Exploring an antibody interface with a bacterial Fido domain

The starting design is an antibody Fv that sits against a bacterial Fido domain-containing protein. Its heavy variable domain (VH) mainly holds the target's N-terminal stretch, while its light variable domain (VL) covers the helix and loop that follow. Every structure and outcome here is computed, and none comes from a binding experiment.

Target sequence: MSLHYLTVQDILWLNLQLMKKVEDFRYADLEEATYYQYGYGSSTNLLPQAARFLTGFAKVKPFAAGNDATALIACLAFLKINGVDLAIEDAAAWFHQIKSGEHEALDAIEKAAKESHDDHHGLTPDIRATMGEFLVKYENLELETASAA

Starting design: VH: DVQLQESGPSLVKPSQTLSLTCSVTGDSVSRNFWSWIRKFPGNRLEYMGYVNIGGNAYYNPSLKSRISITRDTSKNQYYLDLNSVTTEDTATYYCANFSGAYWGQGTLVTVSA VL: DIVLTQSPATLSVTPGNSVSLSCRASQSIMIMLHWYQQKSHESPRLLIKYAKFLESGIPSRFSGSGSGTDFTLSINSVETEDFGMYFCQQVYTTIGTFGGGTKLEIK

The predicted pose of the binder on its target:
Amino acid sequence: MSLHYLTVQDILWLNLQLMKKVEDFRYADLEEATYYQYGYGSSTNLLPQAARFLTGFAKVKPFAAGNDATALIACLAFLKINGVDLAIEDAAAWFHQIKSGEHEALDAIEKAAKESHDDHHGLTPDIRATMGEFLVKYENLELETASAA
Amino acid sequence: DVQLQESGPSLVKPSQTLSLTCSVTGDSVSRNFWSWIRKFPGNRLEYMGYVNIGGNAYYNPSLKSRISITRDTSKNQYYLDLNSVTTEDTATYYCANFSGAYWGQGTLVTVSA
Amino acid sequence: DIVLTQSPATLSVTPGNSVSLSCRASQSIMIMLHWYQQKSHESPRLLIKYAKFLESGIPSRFSGSGSGTDFTLSINSVETEDFGMYFCQQVYTTIGTFGGGTKLEIK
């Protein structure tokens, strides 16, 4: 099964919705951060690709602000459009443990992963609608507060 | 440098399927996102859809029941099929990379009885 | 549905003068707008990405500005090779839409 991917335009759109204003960004860095979705080698490996994307994006930080929230929501959307939900109770704590190195990203994603029951059976997922759902779910998420000091 | 070239019939009868090929050189079809765009008489441009790195395609909602964008990575080509055409599908068809940085030269397709 | 309205439809200019072309969106698209040039018998050429980022290889006499609903493409000191059609494209939605174009012609 071939994967669905977020585009550079999708990720820029996401940051714009999160921040409610235009954050300065470096276009080449945004492209690099987006491309971390792509796998190594010849096979489709959704969870490893999501783990690489999440940590790679969070390190590149292509935007002036909102990088962690953009990275997390984009990762969740990437998984969701490919049929995987993450069962996470406290997303800020969960992602912070990955960023601190306490948890490996792939292990954390594998532990939380659940098969999605959304009706994607042969249909093209609505990427923007999926990102919109996570924008609502996490509209008050305070990821940067834990790292602002 | 990346070069794109459209090929296919210049005349298609109503109700048939319009099929076009885009041949890509200077880049791998499997490593990028690729688009089809058309320009109607009167200078109206329409984005038809694109295919991603994984081979999944995304379509303009106005065309979604009639359009298919596919690829063959071994030939380094990607394709447009537009079913059930009418005279309103007469246009110049372009292939392009997703960012819009590279375009083919365009091919005029006339739909006529 | 996001509609882009370009004005004027036709703009006549003497080479050496500067011009501004307008693109207005029916709703806010923030900065998610591209500008293209298309000369007769040629394919579209990307000029400006995301309202104001000049594409590589495009002369610095071209610049873009705007955010939200009102966008401007400016050409400082128009040259004879600049005559042709100019289109804006919104990239705010997954499948973007184009404006109707402005024809830049010699006065």
């Amino acid at each position: 099964m071939s994967l669905h991917y977020l585009t550079v335009q999708d990720i820029l759109w996401l940051n714009l919705q999160l921040m409610k204003k235009v954050e300065d960004f470096r276009y080449a860095d945004l492209e690099e951060a987006t491309y971390y979705q792509y796998g190594y080698g010849s096979s489709t490996n959704l969870l490893p690709q999501a783990a690489r994307f999440l940590t790679g994006f969070a390190k590149v930080k292509p935007f002036a602000a909102g990088n962690d929230a953009t990275a997390l929501i984009a990762c969740l959307a990437f998984l969701k459009i490919n049929g995987v939900d993450l069962a996470i109770e406290d997303a800020a704590a969960w992602f912070h443990q990955i960023k601190s190195g306490e948890h490996e990203a792939l292990d954390a994603i594998e532990k939380a992963a659940k098969e999605s029951h959304d009706d994607h059976h042969g249909l093209t997922p609505d990427i923007r609608a999926t990102m919109g759902e996570f924008l609502v779910k996490y509209e008050n998420l305070e990821l940067e507060t834990a790292s602002a000091a | 440098d990346v070069q794109l070239q459209e090929s296919g019939p210049s005349l298609v009868k109503p109700s048939q399927t319009l099929s076009l090929t885009c041949s890509v050189t200077g880049d791998s079809v499997s490593r990028n996102f690729w688009s089809w765009i058309r320009k109607f008489p009167g200078n109206r441009l329409e984005y038809m859809g694109y295919v991603n790195i994984g081979g999944n395609a995304y379509y303009n909602p106005s065309l979604k029941s009639r359009i298919s964008i596919t690829r063959d990575t071994s030939k380094n080509q990607y394709y447009l099929d537009l079913n059930s055409v009418t005279t309103e599908d007469t246009a110049t068809y372009y292939c392009a990379n997703f960012s819009g940085a590279y375009w083919g030269q365009g091919t005029l397709v006339t739909v006529s009885a | 549905d996001i509609v882009l309205t370009q004005s004027p439809a036709t703009l006549s200019v003497t080479p050496g003068n500067s011009v501004s072309l307008s693109c207005r969106a029916s709703q806010s698209i923030m900065i998610m707008l591209h500008w293209y040039q298309q000369k007769s018998h040629e394919s579209p050429r990307l000029l400006i990405k995301y309202a104001k980022f000049l594409e590589s290889g495009i002369p610095s006499r071209f610049s873009g500005s705007g955010s939200g609903t009102d966008f401007t493409l400016s050409i400082n000191s128009v040259e004879t090779e600049d005559f042709g059609m100019y289109f804006c494209q919104q990239v705010y939605t997954t499948i973007g839409t184009f404006g109707g174009g402005t024809k830049l012609e010699i006065k």

Residues are numbered sequentially along each chain. In VH, CDR-H2 runs alongside target Ser2 to Tyr5, and Phe33 rests against target Thr7 and Tyr38. VL contributes mostly nonpolar and aromatic side chains, which meet target Gln9, Leu12, Trp13, Leu16 and Phe25. Each mutant is compared with the reference, the best design so far, which is initially the starting design.

What does VH p.Tyr50Arg do in CDR-H2? Prediction: the modelled interaction gets weaker. Both side chains only graze target Thr7, but in the mutant VH Asn52 loses its hydrogen bond to the target Leu3 backbone. The tyrosine may help support the loop in a way that a flexible, charged arginine cannot.

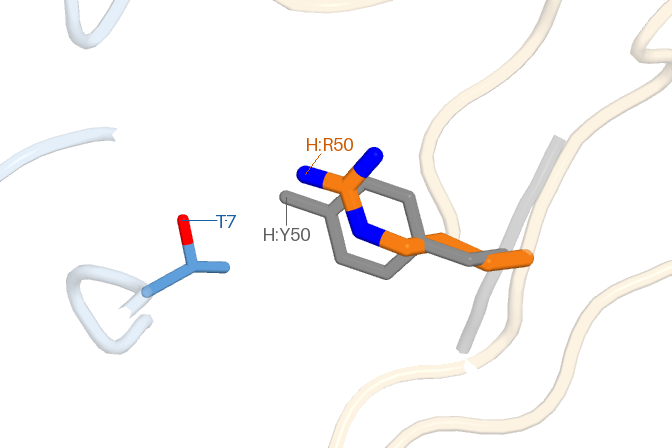
VH p.Tyr50Arg beside target Thr7, with the old side chain in gray, the new one in orange and target residues in blue. Dashes in these pictures mark polar contacts in a single prediction; the text goes by what most predictions agree on, which may be fewer bonds.

How does VH p.Asn56Tyr fare further along that loop? Prediction: binding is about the same. Asparagine hydrogen bonds to target Ser2 and the backbone of Ser2 and Leu3, and touches His4. Tyrosine gives up the bonds and lies against all three residues. The extra packing may offset the lost polar contacts, and the reference keeps asparagine.

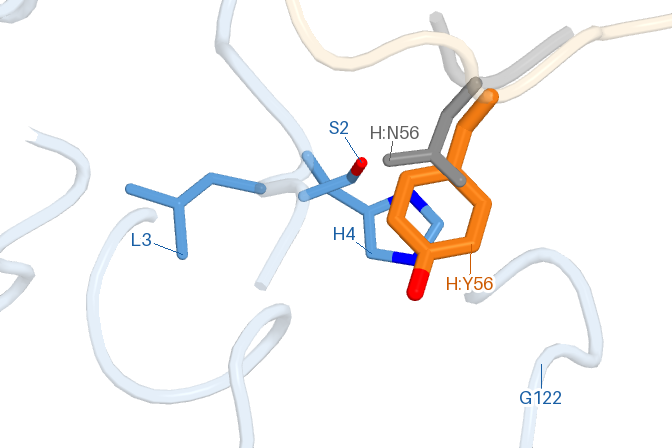
VH p.Asn56Tyr with target Ser2, Leu3 and His4.

What happens with VH p.Ile53Pro, also in CDR-H2? Prediction: this mutant is expected to be a stronger binder. Like isoleucine, proline contacts target Tyr5 and Tyr38. Elsewhere, VH Phe33 gains contact with target Tyr5, and VL Tyr50 with target Phe25. Proline restricts the backbone and sits well against aromatic rings, so it may hold the loop in a suitable shape. This mutant becomes the reference.

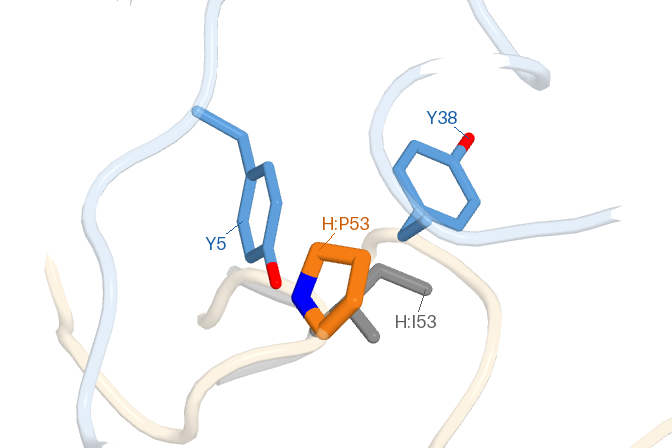
VH p.Ile53Pro with target Tyr5 and Tyr38.

What is the effect of VL p.Met30Arg in CDR-L1? Prediction: the mutant is predicted to bind far worse. Methionine lies against target Leu16, whereas the arginine version cannot be placed reliably, so its contacts are unknown. A positive charge plausibly suits neither that leucine nor the nearby target Lys20 and Lys21.

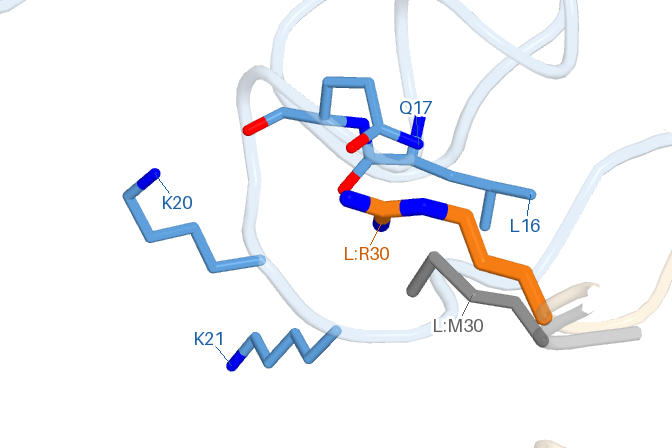
VL p.Met30Arg laid onto the reference pose, with target Leu16, Gln17, Lys20 and Lys21.

Does VL p.Phe53Tyr make a difference in CDR-L2? Prediction: modelled binding is essentially unchanged. The ring still packs against target Phe25, and the added hydroxyl hydrogen bonds to that residue's backbone. The new bond may merely repay the cost of taking those polar groups out of water. Phenylalanine stays.

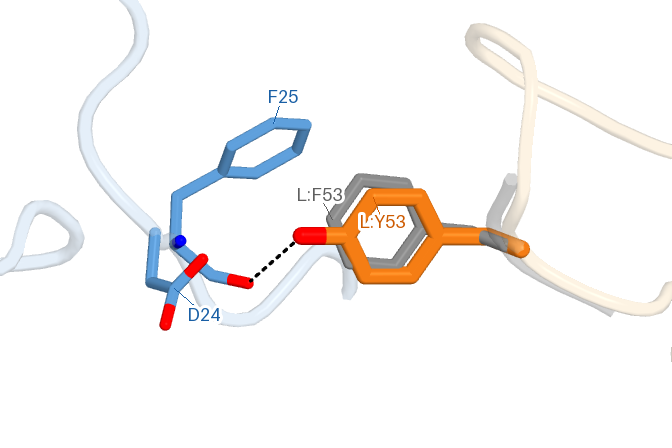
VL p.Phe53Tyr with target Asp24 and Phe25.

What about the same substitution in CDR-H1, VH p.Phe33Tyr? Prediction: it is predicted to diminish binding. Tyrosine keeps the packing on target Thr7 and Tyr38 and adds hydrogen bonds to Tyr38 and the Leu6 backbone, but loses contact with Tyr5. Meanwhile VH Asn52 and Asn56 lose their bonds to the backbone of target Leu3 and Ser2, respectively. Accommodating the hydroxyl seems to disturb the neighboring contacts, and the mutation is dropped.

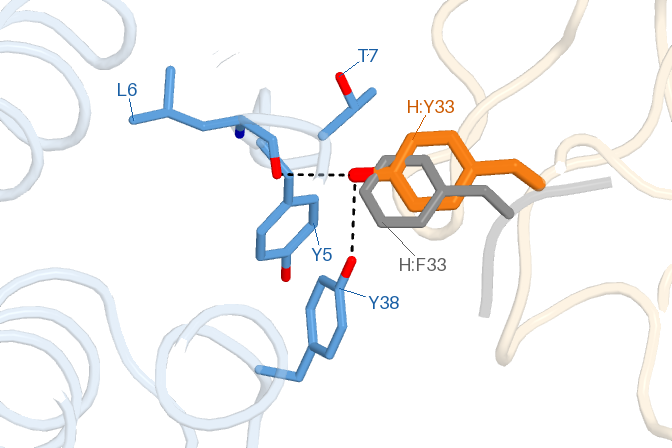
VH p.Phe33Tyr with target Tyr5, Leu6, Thr7 and Tyr38.

How does VL p.Tyr92His play out in CDR-L3? Prediction: the mutant is predicted to bind more weakly. Both residues pack on target Trp13 and hydrogen bond to target Arg128 through their own backbone. Across the interface, VH Gly54 loses its backbone bond to target Ser2. The local contacts do not explain the decline, though a smaller, more polar ring may cover the tryptophan less well.

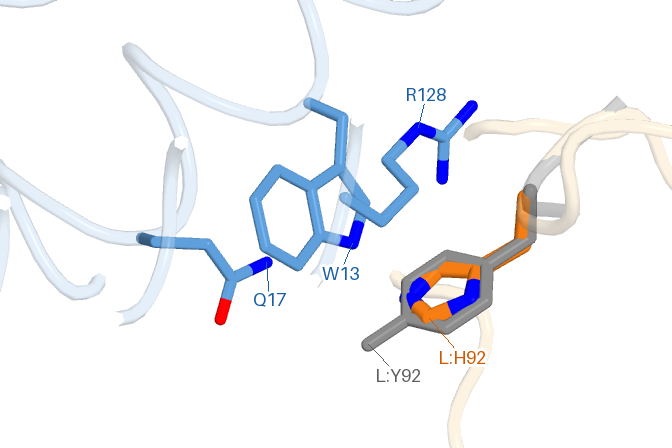
VL p.Tyr92His with target Trp13, Gln17 and Arg128.

What follows from VH p.Tyr58Glu, at the end of CDR-H2? Prediction: the modelled interaction gets much weaker. Tyrosine hydrogen bonds to target His4 and packs against Thr124 and Ile127, linking two distant parts of the target chain. Glutamate manages only a faint contact with Ile127, probably because it lacks both the reach and the broad nonpolar face.

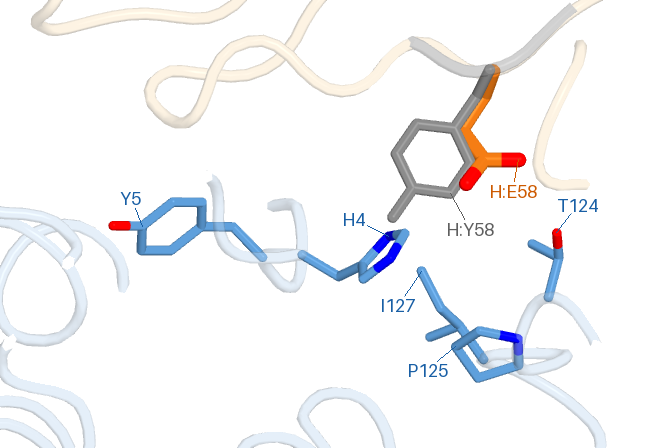
VH p.Tyr58Glu with target His4, Thr124, Pro125 and Ile127.

Back in CDR-L3, what does VL p.Tyr92Arg bring? Prediction: this is expected to be a far weaker binder. The backbone bond to target Arg128 survives, but the packing on Trp13 disappears. Placing a positive charge near Arg128 may add repulsion to that loss.

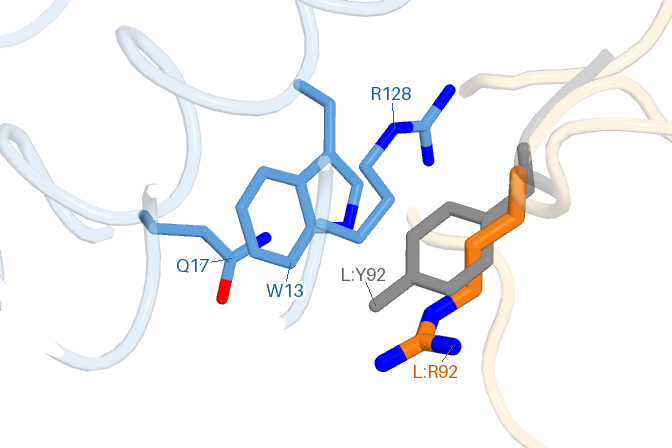
VL p.Tyr92Arg with target Trp13, Gln17 and Arg128.

How does the complex respond to VL p.Met30Lys? Prediction: the mutant is predicted to bind much more weakly. As with arginine, no dependable binding arrangement emerges. Lysine resembles methionine in being long and unbranched, which suggests that charge is the trouble beside target Leu16.

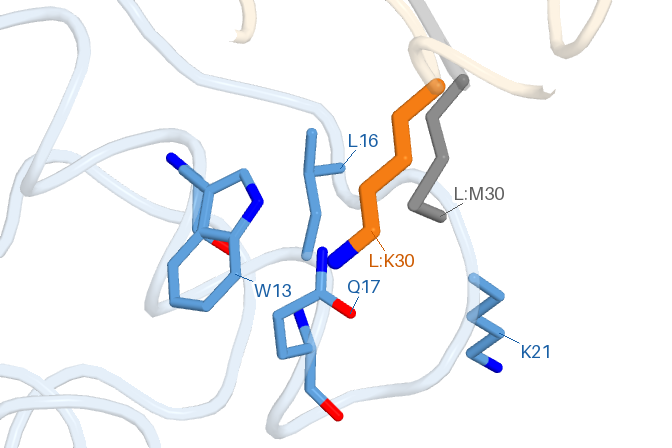
VL p.Met30Lys laid onto the reference pose, with target Trp13, Leu16, Gln17 and Lys21.

What does VH p.Pro53Ala change? Prediction: the modelled interaction gets weaker. Alanine touches target Tyr5 but no longer reaches Tyr38. VH Asn52 loses its bond to the target Leu3 backbone, and VL Tyr50 trades contact with target Phe25 for Val8. With isoleucine also behind proline, this position seems to benefit from both rigidity and enough bulk to meet the two tyrosines. Proline is retained.

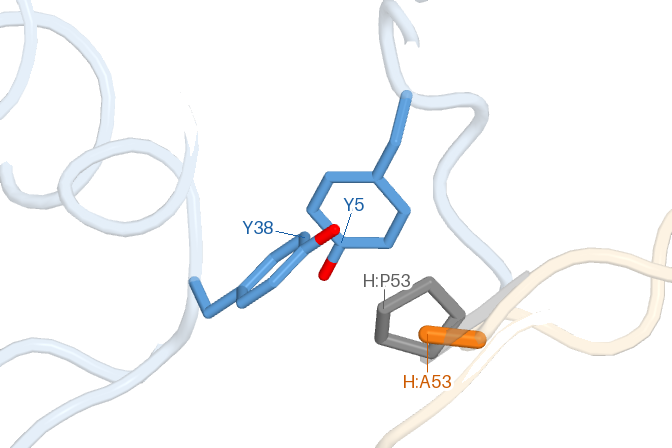
VH p.Pro53Ala with target Tyr5 and Tyr38.

Where does VL p.Tyr92Ala leave the design? Prediction: it is predicted to bind worse. The bond to target Arg128 persists, since it needs only the binder's backbone, but alanine is too short to reach Trp13. The setback is smaller than with arginine, consistent with an added penalty for positive charge. Tyrosine stays.

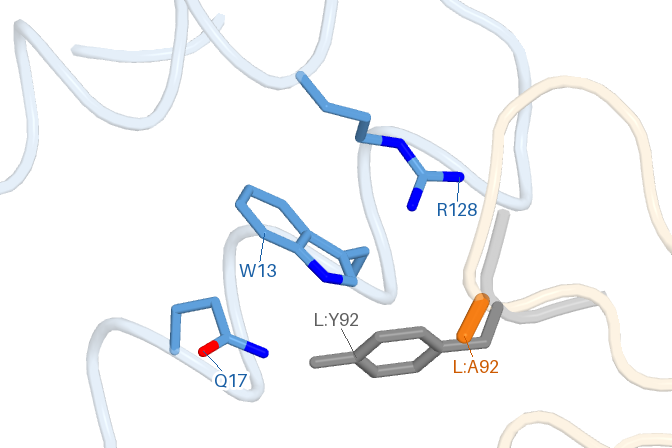
VL p.Tyr92Ala with target Trp13, Gln17 and Arg128.

What comes of VH p.Tyr58Phe? Prediction: it is predicted to diminish binding sharply. The ring still packs on target Thr124 and Ile127 and also meets Pro125, but the hydrogen bond to His4 is gone. Because only the hydroxyl is removed, that bond is the likely reason tyrosine matters so much. The glutamate mutant lacks it too.

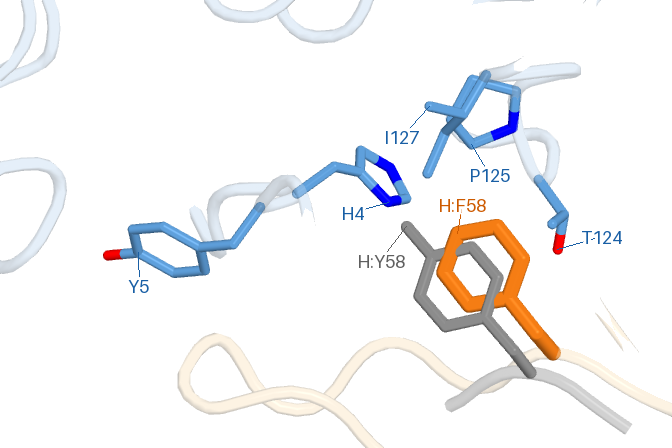
VH p.Tyr58Phe with target His4, Thr124, Pro125 and Ile127.

What does VH p.Asn52Asp do in CDR-H2? Prediction: the mutant is predicted to bind more tightly. Asparagine bonds to the target Leu3 backbone and packs on Tyr5, while aspartate bonds to the Tyr5 backbone instead. VH Arg31 gains a hydrogen bond to target Tyr35 and VH Phe33 gains contact with target Leu6, although VH Asn56 loses its bond to the target Ser2 backbone. A carboxylate readily accepts a bond from a backbone NH, which may settle the target's N-terminal stretch into a better fit. This mutant becomes the reference.

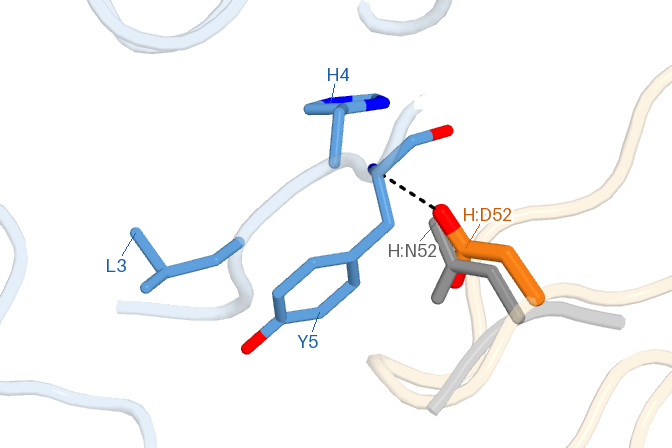
VH p.Asn52Asp with target Leu3, His4 and Tyr5.

The best design overall carries VH p.Asn52Asp + p.Ile53Pro, with VL unchanged. It is predicted to bind far better than the starting design, and its interface is modelled with confidence.

Final design: VH: DVQLQESGPSLVKPSQTLSLTCSVTGDSVSRNFWSWIRKFPGNRLEYMGYVDPGGNAYYNPSLKSRISITRDTSKNQYYLDLNSVTTEDTATYYCANFSGAYWGQGTLVTVSA VL: DIVLTQSPATLSVTPGNSVSLSCRASQSIMIMLHWYQQKSHESPRLLIKYAKFLESGIPSRFSGSGSGTDFTLSINSVETEDFGMYFCQQVYTTIGTFGGGTKLEIK

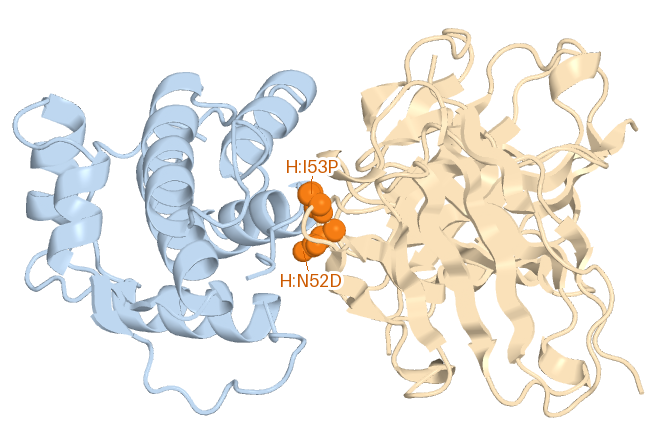
The whole final complex, with the target in pale blue, the binder in pale orange and the side chains that differ from the start as orange spheres.

Along the target's N-terminal stretch, the predictions favor aspartate at VH 52 to bond with the Tyr5 backbone, and proline at VH 53 against Tyr5 and Tyr38. They favor phenylalanine over tyrosine at VH 33, and tyrosine over arginine at VH 50. At VH 58 they strongly favor tyrosine, with its hydroxyl on target His4 and its ring against Thr124 and Ile127.

On the target's helix, the predictions favor uncharged packing: methionine at VL 30 against Leu16, and tyrosine at VL 92 against Trp13. There is latitude at VH 56 for asparagine or tyrosine, and at VL 53 for phenylalanine or tyrosine. The changes they most discourage are a positive charge at VL 30 or VL 92 and the loss of the hydroxyl at VH 58. An added hydrogen bond is no guarantee of better predicted binding, especially when it comes at the expense of neighboring contacts.